Engineer: The target is Immunity protein 50, from Enterobacterales.

Target sequence: MFIENKPDEIELLSFFESEPVSFKRENVSFLYTAKNQYGLSVYFSFSIVEGWIQYSIKLHDNEISHACIDGVNSFSIRNDKLGDYIYIEVATENLINKVEIRIKPDIKISSVVR

Starting binder: RSVPERILELMPDEMFAAFARAARRDLGIVFYPGSGSERAPFPSGFASDAAFFEFFKRFHRRYLRAQQ

Predicted starting complex, target first:
Amino acid sequence: MFIENKPDEIELLSFFESEPVSFKRENVSFLYTAKNQYGLSVYFSFSIVEGWIQYSIKLHDNEISHACIDGVNSFSIRNDKLGDYIYIEVATENLINKVEIRIKPDIKISSVVR
Amino acid sequence: RSVPERILELMPDEMFAAFARAARRDLGIVFYPGSGSERAPFPSGFASDAAFFEFFKRFHRRYLRAQQ
Repeated sequence: MFIENKPDEIELLSFFESEPVSFKRENVSFLYTAKNQYGLSVYFSFSIVEGWIQYSIKLHDNEISHACIDGVNSFSIRNDKLGDYIYIEVATENLINKVEIRIKPDIKISSVVR
Repeated sequence: RSVPERILELMPDEMFAAFARAARRDLGIVFYPGSGSERAPFPSGFASDAAFFEFFKRFHRRYLRAQQ
């Protein structure tokens, strides 16, 4: 399975406000980062070819949370009254995992499994 | 080169034309007509990268909605 639908480069650049690092050409994978004034940072990486997303939260360069999502076909950037967020939805046999990643005004990640 | 400059370079011509009109109308910032790296403000641009991103995000939402 691979990522068929994702935000374009302009959308990702404006969301993270930073250039990505391309780190494996055979996987077509990218790493984006964002850091706020409180020392929190988000590391967000994905592979188009392998269909995964990884994200981690660091506080003053110490990782405090890490997640890997497999079986990703698509993800998008959406907008609501609170601002822009990355939306990821992955369905398994019995469950749907929904993840929202926000960077501004505050870094916030929510994950719901139903 | 900076992320704002990269975004300007990546814009399709139609999007850049709309962006330039909005920047002139709302902020008085004028861009050279052109493509790629020729897309630079004259005589001065955004006060900071943060100012660019704040303006661009609002512009981009409106632009995408107008595609409908």

Analyst: All the structures and binding outcomes here are predicted, not measured.

Engineer: In the first round, is the binder's F53Y+K57R+R61I enhancing, neutral or detrimental for affinity?

Analyst: Neutral, by prediction. All three sit in helix 3. Y53 still rests against the target's E17 but leaves S14. R57 keeps lysine's hydrogen bond to the target's S14 backbone and its salt bridge to E17, and no longer sits near the like-charged K104. I61 touches the target's N79 but cannot pair with D84 as arginine does. Gains and losses may cancel, and the starting design remains the baseline.

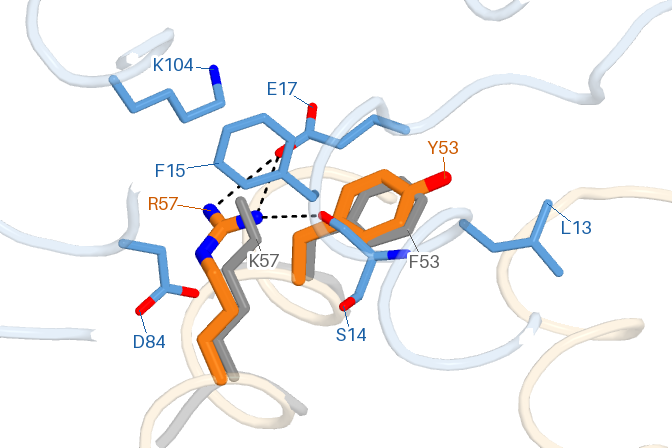
K57R and F53Y near the target's S14, E17, D84 and K104, with old side chains gray, new ones orange and target residues blue. The close-ups each come from a single predicted structure, whose polar contacts are dashed; some don't hold up in repeat predictions, and the text doesn't count them.

Engineer: Does F56V compromise recognition of the target?

Analyst: No, predicted recognition improves. In helix 3, phenylalanine lies against the target's I10 and S14, whereas valine only grazes S14. The binder's H60 gains a hydrogen bond to the target's D8 and contact with I10, while the binder's K57 loses its hydrogen bond and salt bridge. The smaller side chain may let the helix settle differently. F56V joins the baseline.

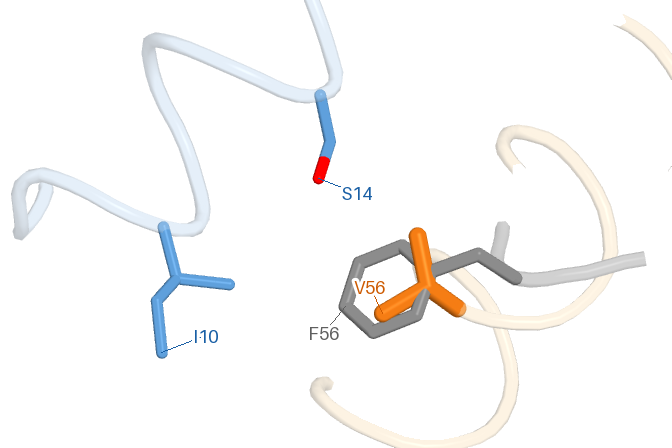
F56V beside the target's I10 and S14.

Engineer: What happens to binding with L10F+F53Y+R61H?

Analyst: It likely drops sharply. F10, in helix 1, keeps leucine's contacts with the target's E9 and I10, and Y53 stays on the target's E17. H61 loses the target's N79 and D84, although the binder's K57 now pairs with D84. Crowding at position 10 or the loss of arginine could be responsible, but the swaps can't be separated. The baseline stands.

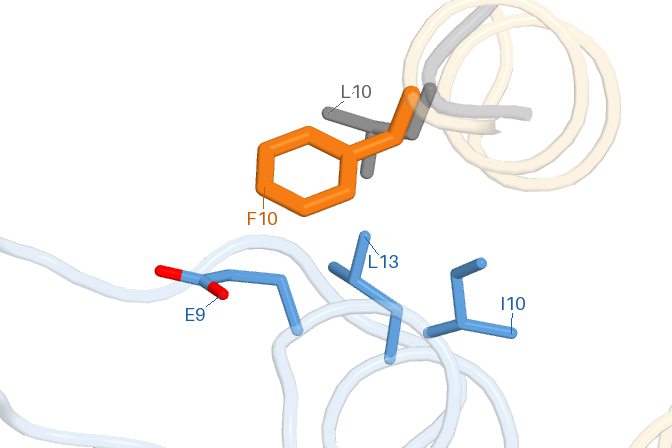
L10F beside the target's E9, I10 and L13.

Engineer: How would you classify Y32D?

Analyst: Enhancing, in the prediction. Neither tyrosine nor aspartate at this binder loop position makes steady contact with the target, so the contacts don't explain the gain. Y32D is carried forward.

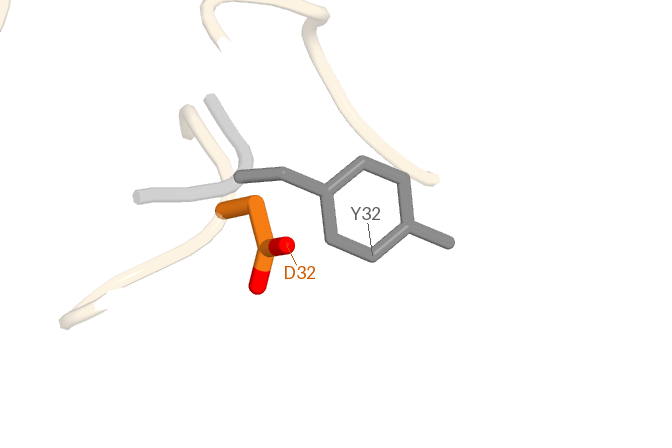
Y32D, with no target residue close enough to draw.

Engineer: Does recognition suffer with K57R+H60D+R61D?

Analyst: Yes, predicted recognition suffers badly, and no reliable bound arrangement emerges. In the baseline, K57 touches the target's S14, H60 engages D8, I10 and E11, and R61 engages N79 and D84. Two new aspartates facing those acidic residues would plausibly be repelled, though no single swap is isolated. We keep the baseline.

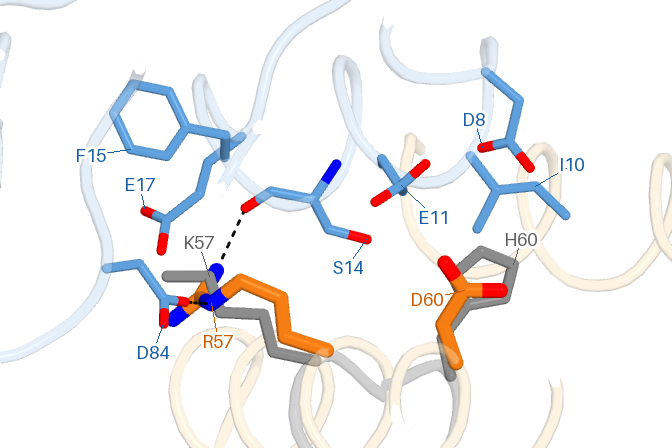
K57R and H60D near the target's D8, I10, E11, S14 and E17.

Engineer: Where does binding go with M15Y?

Analyst: It likely goes down. Methionine in helix 2 just brushes the target's I10. Tyrosine packs against it, and the binder's I7 and F53 gain contact with the target's S14. The added contacts don't account for the decline, and methionine stays.

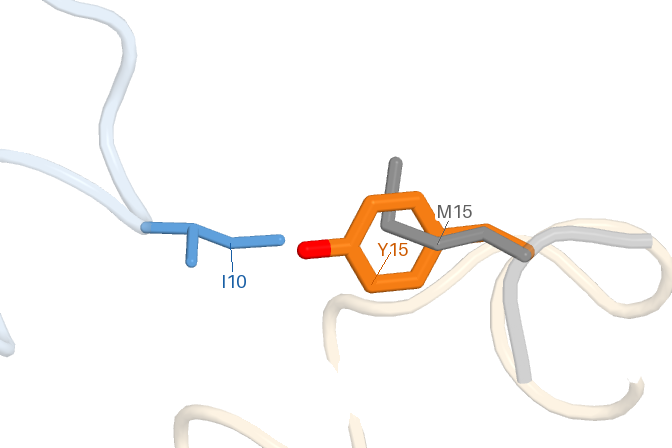
M15Y beside the target's I10.

Engineer: Is R1Q+A17E+L64K enhancing, neutral or detrimental?

Analyst: Enhancing, as modelled. Binder positions 1, at the chain's start, and 17, in helix 2, have no steady target contact before or after. In helix 3, L64 only skims the target's D8 and E11, while lysine forms salt bridges with both. That charge match is the likeliest explanation, though L64K isn't tried alone. All three enter the baseline.

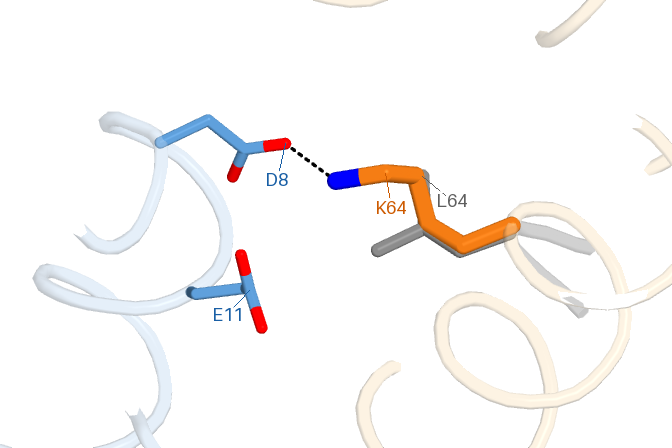
L64K beside the target's D8 and E11.

Engineer: Does V56P compromise recognition?

Analyst: Yes, severely, by prediction. Valine touches the target's I10 and S14 only lightly, yet with proline the binder has no confident placement. Proline lacks a backbone amide hydrogen and probably distorts helix 3, which carries much of the interface. Valine stays.

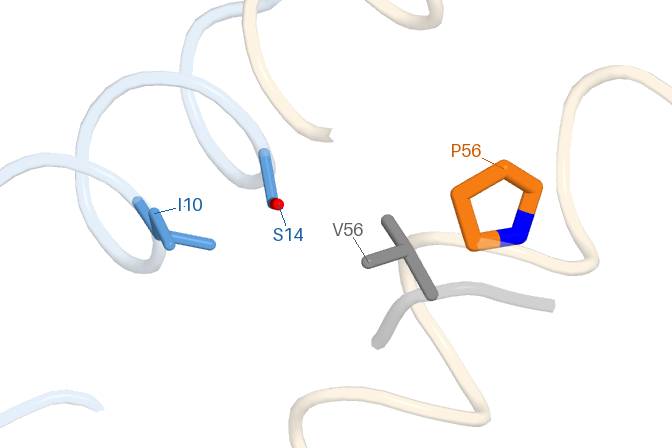
V56P beside the target's I10 and S14.

Engineer: What happens to binding in the M11K variant?

Analyst: It likely falls steeply. The binder's M11, in the loop after helix 1, grazes the target's I10, and with lysine the complex can't be modelled confidently. A charge may be unwelcome beside that hydrophobic side chain, or methionine may support the binder's own fold. The baseline holds.

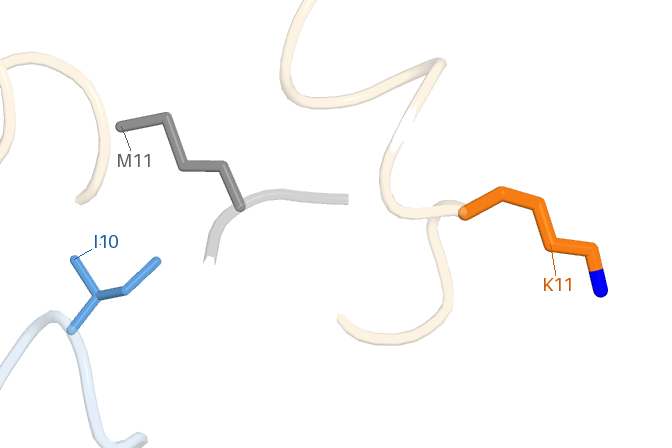
M11K laid onto the earlier design's pose, beside the target's I10.

Engineer: Which class does F53L fall into?

Analyst: Strongly detrimental to predicted affinity. Leucine lies against the target's E17 just as phenylalanine does, so the contacts alone don't explain it. The broad aromatic ring may fill this spot or brace the binder better, which would also fit tyrosine being tolerated in the first round's combination. Phenylalanine stays.

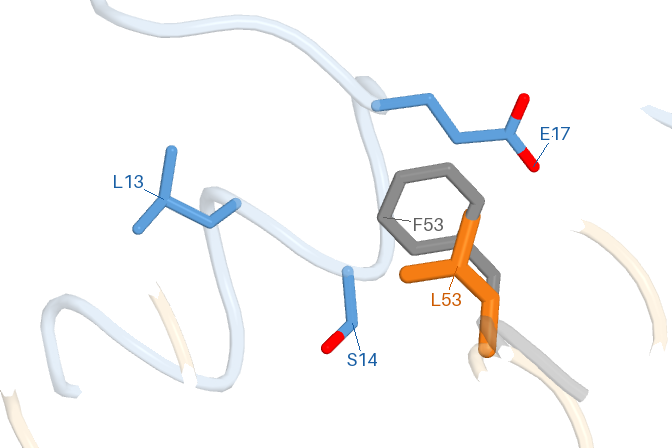
F53L near the target's L13, S14 and E17.

Engineer: Is recognition compromised by R6L?

Analyst: Yes, it is predicted to weaken. Arginine in helix 1 forms a salt bridge with the target's E9. Leucine gives that up and leans on the target's L13 and E19, while the binder's I7 and F53 pick up the target's S14. The extra packing apparently doesn't repay the lost charge pair, so arginine stays.

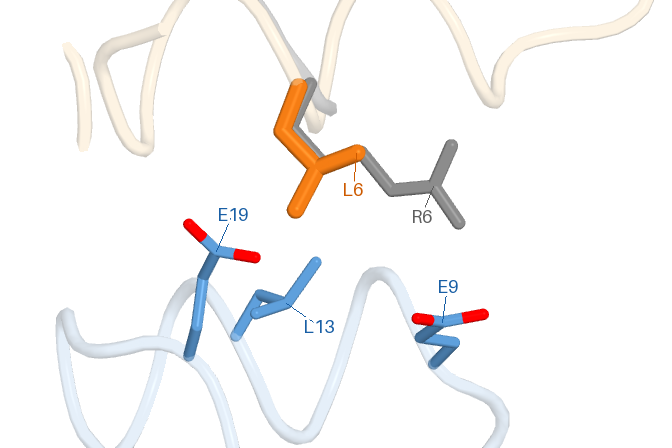
R6L near the target's E9, L13 and E19.

Engineer: What does E38Q do to binding?

Analyst: It likely stays put. The swap removes a negative charge from a binder loop, where neither side chain steadily touches the target. The baseline is unchanged.

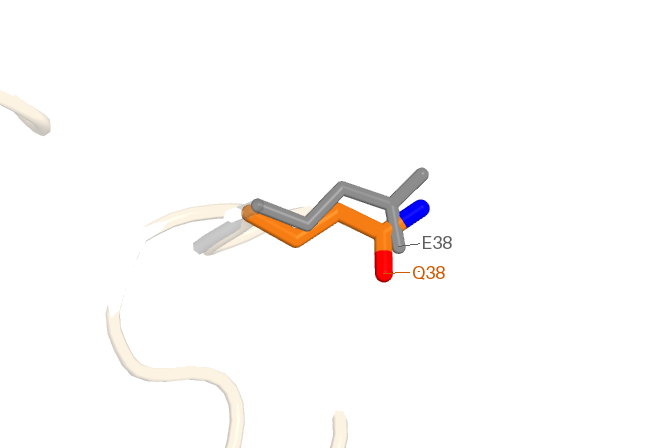
E38Q, with no target residue near enough to show.

Engineer: Classify L8V+R24D+F42I: enhancing, neutral or detrimental?

Analyst: Neutral, as computed. These binder positions lie in helix 1, helix 2 and a loop, respectively, and none holds a target contact before or after. That may be why two smaller hydrophobic residues and a charge reversal matter so little. None is adopted.

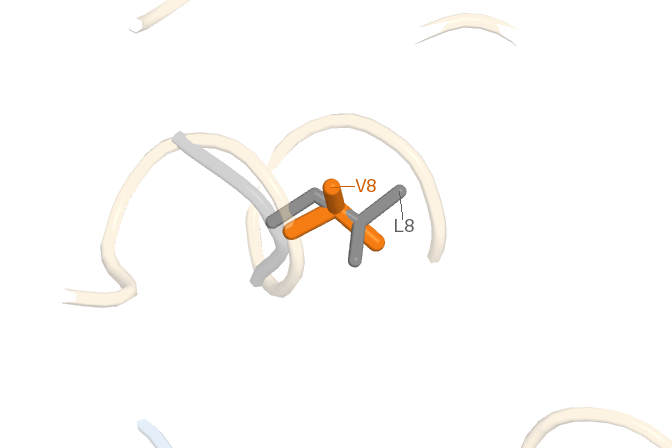
L8V, with no target residue within drawing range.

Engineer: Does R24D by itself compromise recognition?

Analyst: No, predicted recognition is essentially unaffected. Neither arginine nor aspartate engages the target from here, so charge at this position seems unimportant. The baseline keeps R24.

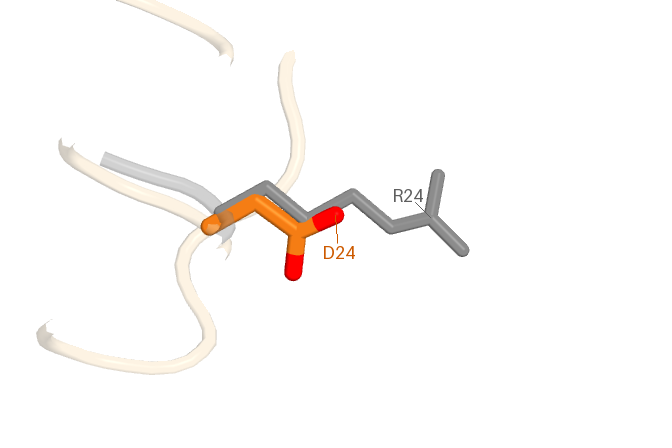
R24D, with no target residue close enough to appear.

Engineer: How does binding fare with M11N+K57Y+H60K?

Analyst: It likely plummets, with no dependable docking. The swaps replace the methionine near the target's I10, the lysine on S14, and the histidine that hydrogen-bonds to D8 and lies against I10 and E11. Lysine at 60 might seem suited to those acids, but it lacks histidine's compact ring. Any of the three could contribute, and the baseline stands.

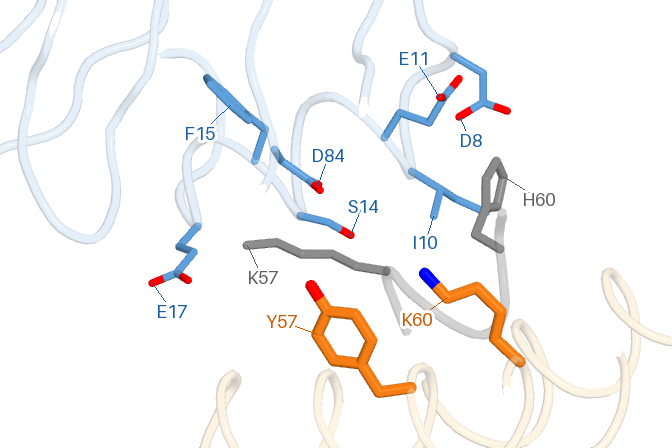
H60K and K57Y laid onto the earlier design's pose, near the target's D8, I10, E11, S14 and E17.

Engineer: And K57R alone: enhancing, neutral or detrimental?

Analyst: Neutral, in the prediction. Arginine keeps lysine's contact with the target's S14, adds a hydrogen bond to its backbone, and forms salt bridges with the target's E17 and D84. The binder's I7 and V56 also pack against S14, while its V3 loses the target's E17. Exposed salt bridges often gain little over contact with water, which may explain the tie. Lysine stays.

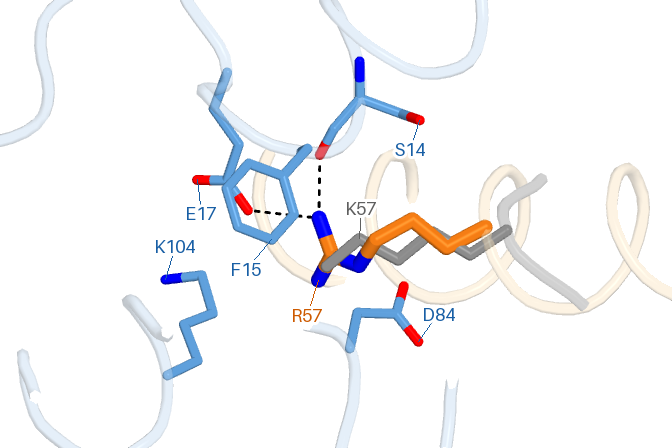
K57R near the target's S14, E17, D84 and K104.

Engineer: Does F53L+K57E+R61H compromise recognition?

Analyst: Yes, predicted recognition collapses, leaving no trustworthy pose. The baseline's F53 rests on the target's E17, K57 on S14, and R61 on N79 and D84. F53L is already costly alone, so the others' share is unclear, though a glutamate near the target's E17 and D84 could add repulsion. The baseline holds.

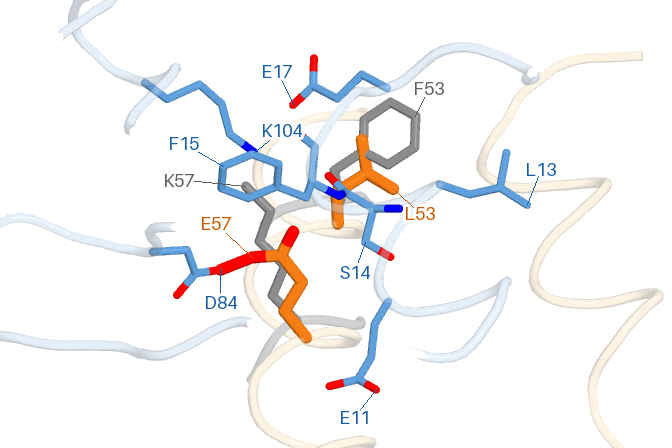
K57E and F53L near the target's L13, S14, E17 and D84.

Engineer: What happens to binding with M11T+F53Y+K57Y?

Analyst: It likely drops a long way, and the binder's placement becomes uncertain. The original side chains touch the target's I10, E17 and S14, respectively. Every variant that replaces M11 fares badly, but so do both containing K57Y, so the cause is unresolved. Nothing carries forward.

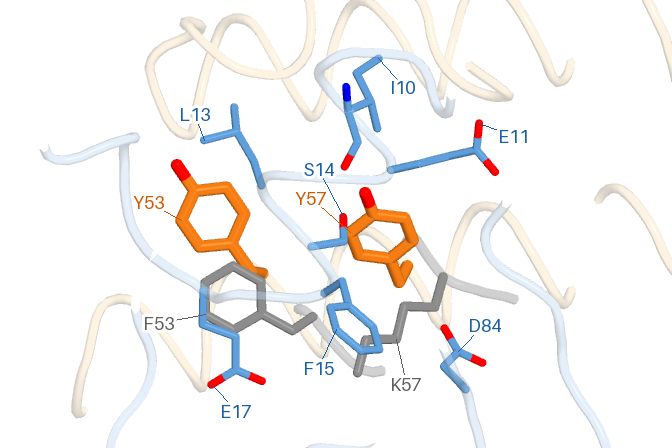
K57Y and F53Y laid onto the earlier design's pose, near the target's L13, S14, E17 and D84.

Engineer: Which design comes out best overall?

Analyst: The one carrying R1Q+A17E+Y32D+F56V+L64K. It is predicted to bind far better than the start, with a confidently modelled interface.

Final binder: QSVPERILELMPDEMFEAFARAARRDLGIVFDPGSGSERAPFPSGFASDAAFFEFVKRFHRRYKRAQQ

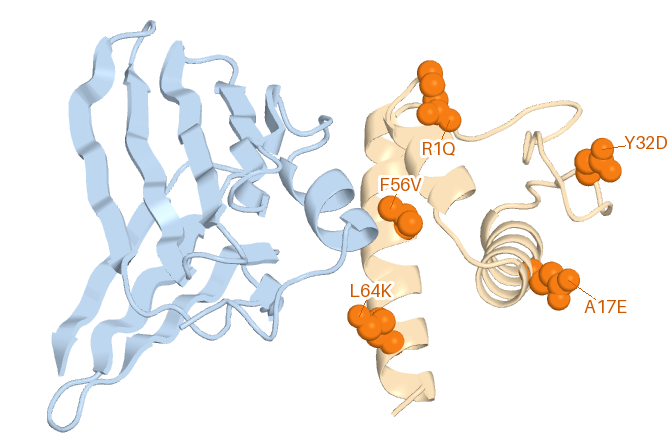
The whole final complex, with the target pale blue, the binder pale orange and side chains that differ from the start as orange spheres.

Engineer: So what does this target want from a binder?

Analyst: The predictions favor hydrophobic packing along the target's helix around I10, L13 and S14, with positive charges meeting the surrounding acids. In the binder's helix 1, V3, I7 and L10 supply the packing, and R6 pairs with the target's E9. Just beyond it, methionine is the safest choice at 11.

In helix 3, they favor an aromatic ring at 53, valine over phenylalanine at 56, and lysine or arginine at 57. H60 meets the target's D8, I10 and E11, and K64 pairs with D8 and E11. R61 reaches the target's D84, although one combination loses that bridge without a net cost.

They argue against proline at 56, leucine at 6 or 53, lysine at 11 and tyrosine at 15. Acids at 57, 60 and 61 also look unfavorable, though that evidence comes only from combined swaps. Extra contacts alone don't reliably improve predicted binding.